# Side-chain replacements in a nanobody against a DUF4783 protein

The starting design was a nanobody modelled against the strands and an adjoining loop of a DUF4783 domain-containing protein from a Flavobacteriales bacterium. Every structure and outcome here was computed, and no binding was measured.

Target: MKLTITIFLLSISAFFFNPFPENDIFSNAFKTGNAKEISKYFGNSVDLNIPGSEGVYSKAQAEQILKDFFTKNTTKSYSSLHNGTSKDSHYAIGSLITAKGTFRTYVLYKKEGANITIQELRLEQE

Starting nanobody: QVQLVESGGGLVQVGGSLRLSCVVSGSVDDILLMGWYRQAPGKRREMVADIFDDGTTYYAGSVKGRFTISRDNAKKTSYLQMNNVKPEDTGVYYCRLAYDGAYWGQGTQVTVSS

Numbering runs sequentially along each chain, without an antibody scheme. CDR1 lay against target G84, S86 and Y91, while CDR2 covered target L81, H82, I93, R104 and Y106. CDR3 reached the target's K87 loop and paired R96 with target E120. Framework Y37 rested against target R122 and E124.

## 1. D50N, R96S, Y99T

These CDR2 and CDR3 replacements ranked far worse than the start. No reliable pose emerged. Binder D50 and R96 had formed salt bridges to target R104 and E120, which neutral side chains cannot reproduce, and Y99 had leaned on target K87. Lost charge pairing was a plausible cause, though no replacement was isolated.

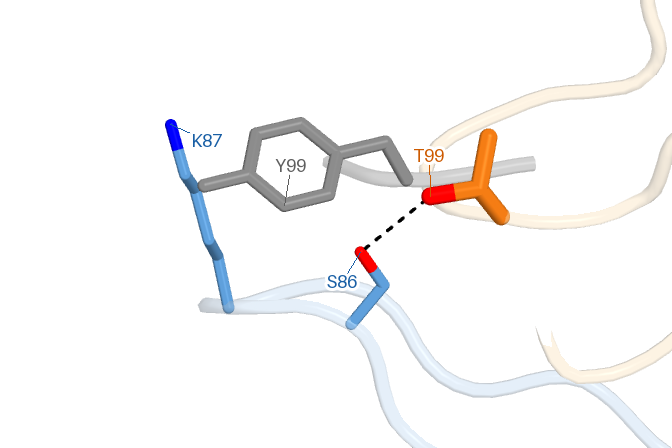
Y99T beside target S86 and K87, with the old side chain gray, the new one orange and target residues blue. The close-ups each come from a single predicted structure, whose polar contacts are dashed; a bond that most other predictions lack is treated as absent in the text.

## 2. L32I, F52D, Y58D

This CDR1 and CDR2 combination was predicted to be strongly deleterious. The complex could not be modelled with confidence. Binder L32 had touched target G84 and Y91, while the two CDR2 rings had covered target L81, H82, I93 and R104. Aspartates probably suited that partly nonpolar patch poorly.

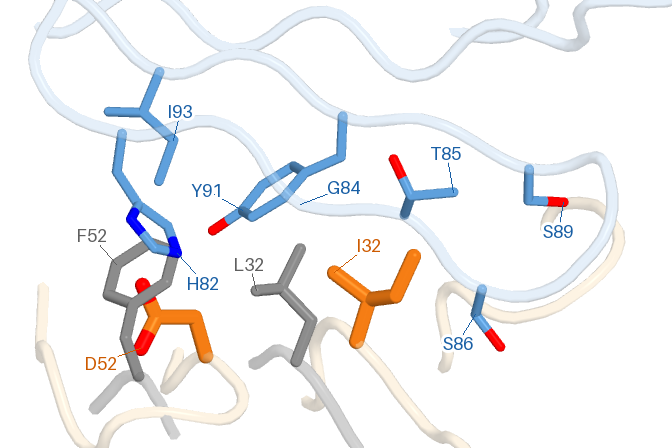
L32I and F52D near target H82, G84, Y91 and I93.

## 3. Y58F

Y58F in CDR2 ranked better and became the running best. Tyrosine had contacted target L81, H82 and R104, whereas phenylalanine contacted I93 and R104. Dropping the hydroxyl may have let the ring settle against the hydrophobic isoleucine.

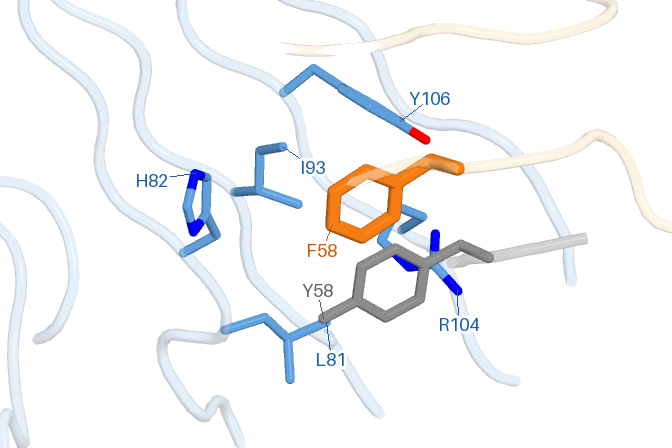
Y58F among target L81, H82, I93, R104 and Y106.

## 4. D53Q

The modelled interaction got stronger with D53Q in CDR2, so it was carried forward. Aspartate had grazed target T85, and the longer, neutral glutamine brushed both T85 and S86. Binder F58 also regained target H82. These small differences did not clearly explain the gain.

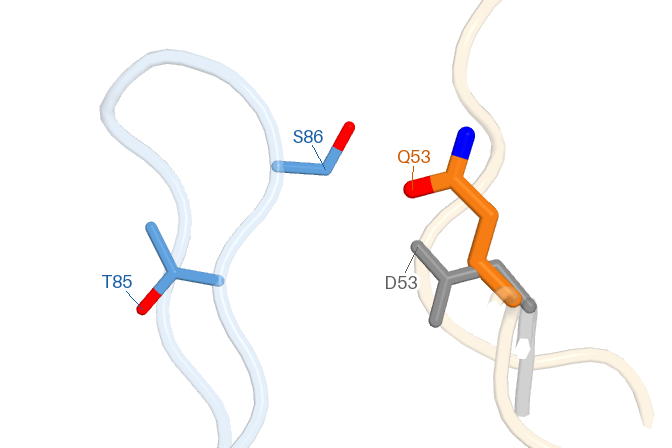
D53Q next to target T85 and S86.

## 5. D30G

With D30G in CDR1, the design was expected to be a weaker binder and was set aside. The backbone hydrogen bond to target S86 survived, but binder Y99 lost a hydrogen bond to target K87. Glycine may have loosened the loop, besides removing a negative charge near that lysine.

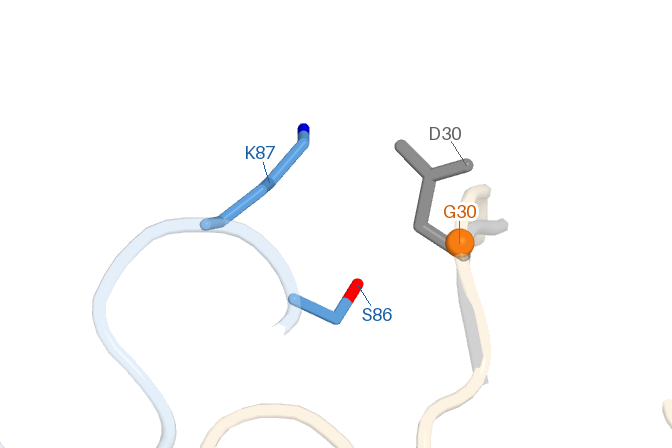
D30G beside target S86 and K87.

## 6. L33A, F58L, A98V

One replacement in each CDR gave a design that ranked higher and took over as the running best. Binder A33 still touched target Y91, and L58 kept target L81 and R104 while giving up H82 and I93. V98 reached target L108 as well as Y91, extending a hydrophobic contact. Binder Q53 gained a hydrogen bond to the target T85 backbone, although Y37 lost one to target R122. The credit could not be divided among the three.

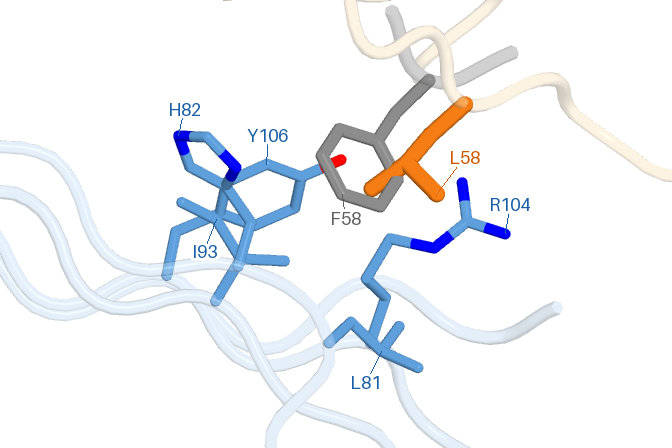
F58L with target L81, H82, I93, R104 and Y106.

## 7. D30R, V98F, G101W

These CDR1 and CDR3 replacements ranked far lower than design 6. Binder R30 lost the backbone bond to target S86. F98 left target Y91 and L108 and only skimmed Y106, while W101 grazed target Q119 instead of L108. Binder R96 also lost its hydrogen bond to target Y91. The larger side chains apparently could not be accommodated together.

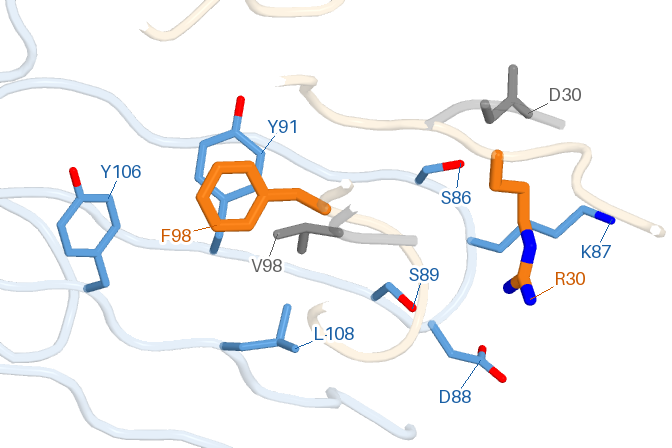
D30R and V98F near target S86, K87, Y91, Y106 and L108.

## 8. D29Y, A33V, F52P

This set, spanning CDR1 and CDR2, was predicted to be deleterious. D29Y removed a salt bridge to target K87. Binder V33 kept target Y91, but P52 retained only target H82, where phenylalanine had also reached Y91 and I93. The hydrogen bonds from binder Q53 to target T85 and binder R96 to target Y91 disappeared too, leaving several possible causes.

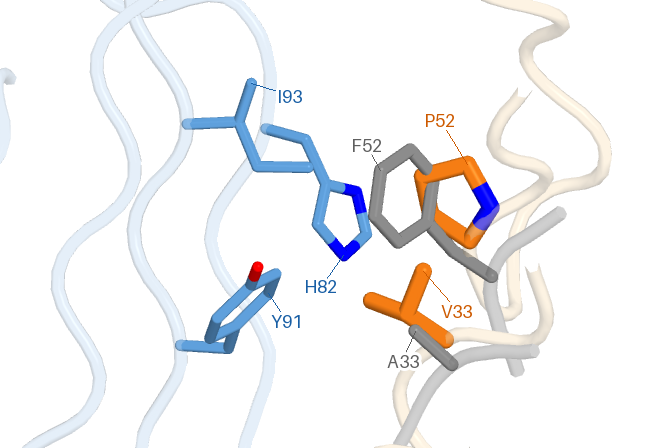
F52P and A33V against target H82, Y91 and I93.

## 9. D30V

D30V alone made the modelled interaction much weaker. The backbone bond to target S86 persisted, yet the nanobody shifted, gaining contacts with target R122 and losing bonds to T85 and Y91. Together with the glycine result, this suggested that the aspartate side chain itself mattered beside this polar loop.

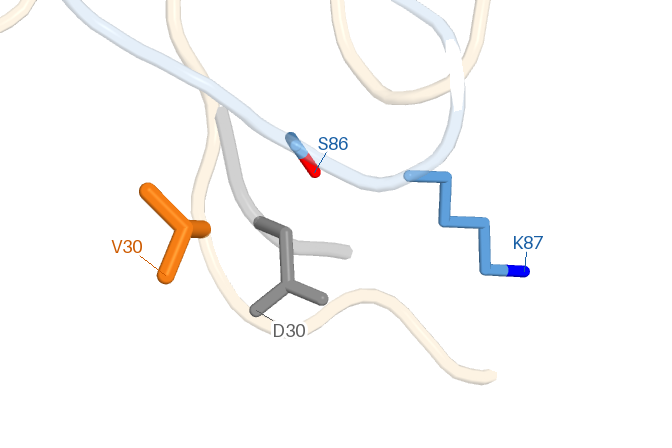
D30V next to target S86 and K87.

## 10. L32F, D50P, D54E

Design 6 remained the running best, as this CDR1 and CDR2 trio ranked far worse. Binder F32 traded target G84 for L108, and E54, previously an aspartate grazing target H82, hydrogen-bonded to target Y91. Proline at 50 could not keep aspartate's hydrogen bond to target Y106. The pose moved, and binder Q53 and R96 lost their bonds to target T85 and Y91.

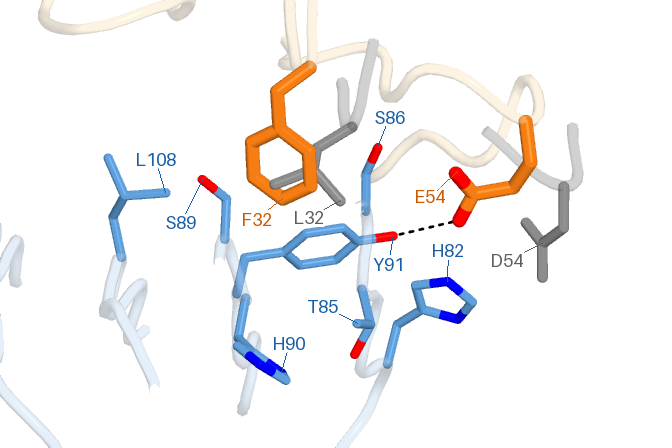
L32F and D54E around target H82, T85, S86, Y91 and L108.

## 11. Y99A

Y99A in CDR3 was predicted to be neutral and was not adopted. Tyrosine had only brushed target K87 and S89, and alanine lay just as lightly against S89 and L108. Binder D30 gained a salt bridge to target K87, while Q53 lost its bond to target T85. The ring seemed dispensable.

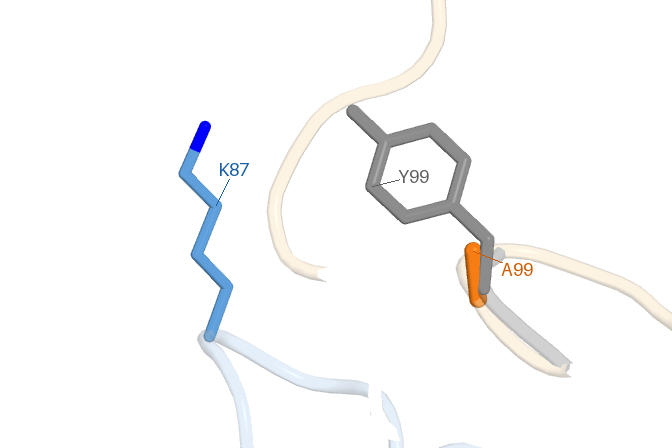
Y99A near target K87.

## 12. F52P, Y99A, G101R

Combining these CDR2 and CDR3 replacements gave what was expected to be a stronger binder, and it displaced design 6 as the running best. This time binder P52 held both target H82 and I93, giving up only Y91. A99 and R101 made only glancing contacts around target L108. Binder D54 gained a hydrogen bond to target H82, and Y37 recovered its bond to target R122, although D30 lost its backbone bond to target S86. Proline had also appeared in design 8, so its value may have depended on the accompanying replacements.

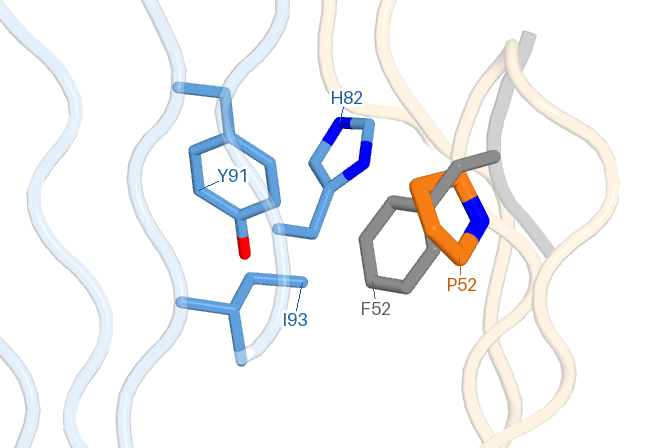
F52P beside target H82, Y91 and I93.

## 13. Q53E, V98A, A99Y

A CDR2 replacement with two CDR3 reversions ranked far below design 12. Binder E53 bonded to target H82 instead of the T85 backbone, perhaps because glutamate lacks glutamine's amide donor. A98 no longer reached target L108, and Y99 offered only faint contacts. Binder Y59 also lost its backbone bond to target R104.

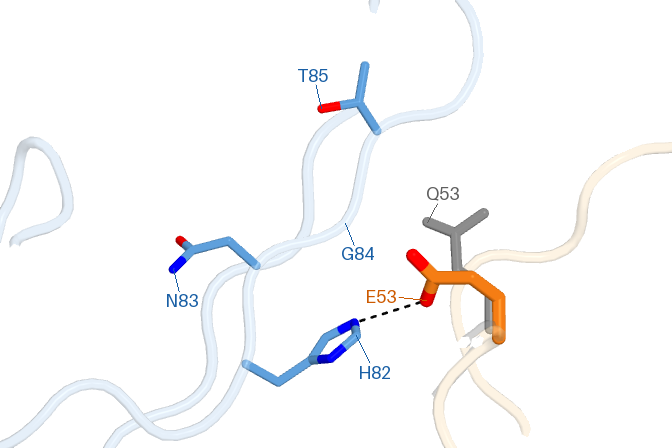
Q53E alongside target H82, N83, G84 and T85.

## 14. L58T

The modelled interaction weakened with L58T in CDR2. Leucine had by now settled against target I93, whereas threonine touched R104 instead, and the binder's bonds to target T85 and Y91 were lost. A short, polar side chain probably covered this hydrophobic spot less well.

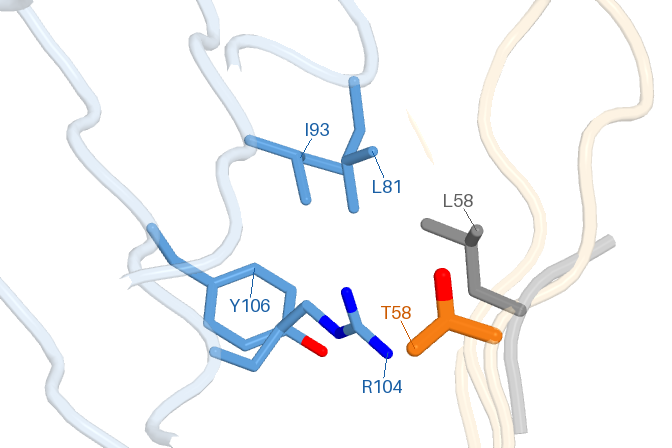
L58T among target L81, I93, R104 and Y106.

## 15. L32I, L58D, V98F

These replacements, one per CDR, were predicted to be severely deleterious. No dependable pose was obtained. Binder L32 had nestled among target T85, S86, S89, H90 and Y91, L58 against I93, and V98 against Y91 and L108. Changing shape or charge at all three hydrophobic contacts may have been too disruptive.

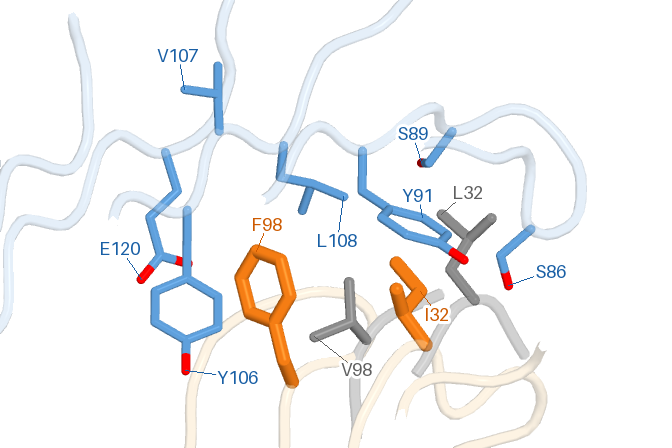
L32I and V98F near target S86, S89, Y91, Y106 and L108.

## 16. V98I

V98I in CDR3 ranked lower than the running best. Isoleucine kept target Y91 and L108, but binder R96 lost its bond to Y91, and framework R44 lost a salt bridge to target E124. One extra carbon may have been enough to disturb a close fit.

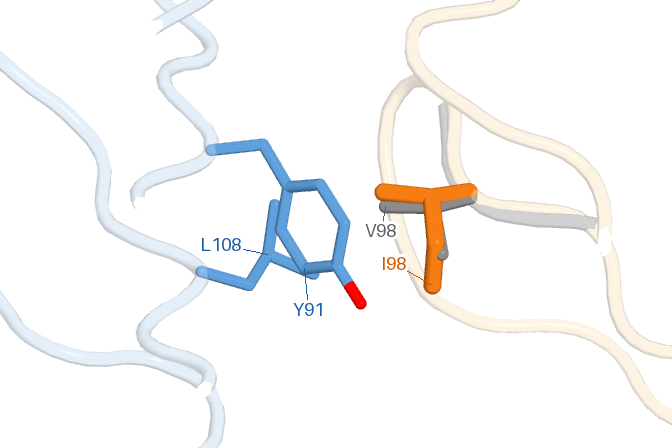
V98I against target Y91 and L108.

## 17. R101I

R101I in CDR3 ranked about level with the running best and was not kept. Both side chains merely grazed target L108, suggesting that the charge contributed little.

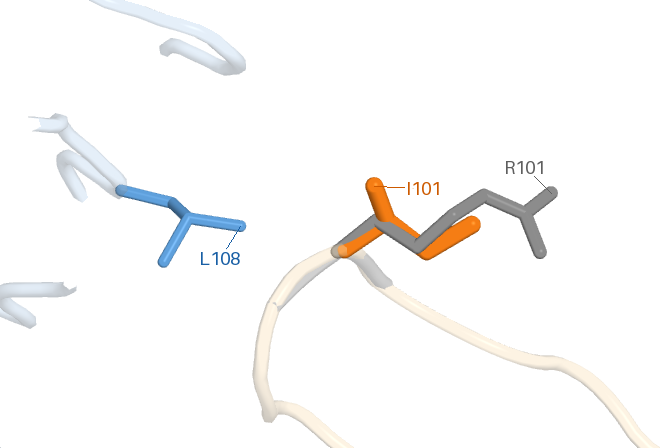
R101I next to target L108.

## What the predictions favored

Design 12 was the best overall, ranking far above the start with a confidently predicted interface. It carried L33A, F52P, D53Q, Y58L, A98V, Y99A and G101R.

Final nanobody: QVQLVESGGGLVQVGGSLRLSCVVSGSVDDILAMGWYRQAPGKRREMVADIPQDGTTLYAGSVKGRFTISRDNAKKTSYLQMNNVKPEDTGVYYCRLVADRAYWGQGTQVTVSS

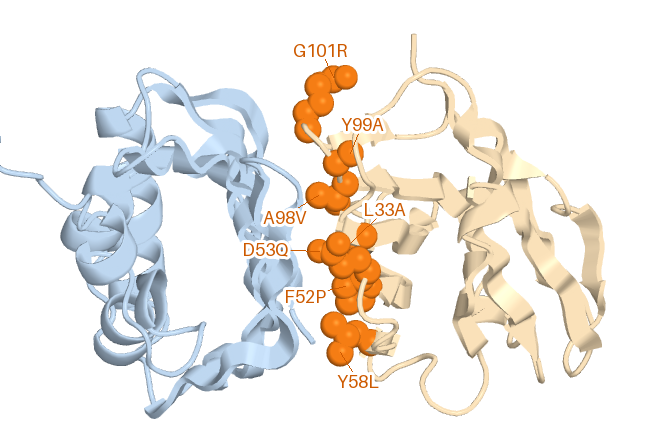
The final complex, with the target pale blue, the binder pale orange and side chains that differ from the start as orange spheres.

The predictions favored modestly sized nonpolar side chains at the center: binder L32, A33 and V98 around target Y91, with V98 reaching L108, and P52 and L58 over target I93. Single replacements supported valine over isoleucine at 98 and a hydrophobic residue at 58.

Polar contacts surrounded this core. Binder D29 and D30 faced target K87 and S86, Q53 met the T85 backbone, D54 bonded to H82 and D50 to Y106. Binder R96 engaged target E120 and Y91, and the Y91 bond was missing from many lower-ranked designs. Framework Y37 and R44 held target R122 and E124, while binder positions 99 and 101 appeared more tolerant.

The predictions argued against replacing binder D30, placing polar residues at 58 or going larger than valine at 98. Altering L32, D50 or R96 also accompanied large predicted losses, though only ever in combination with other replacements.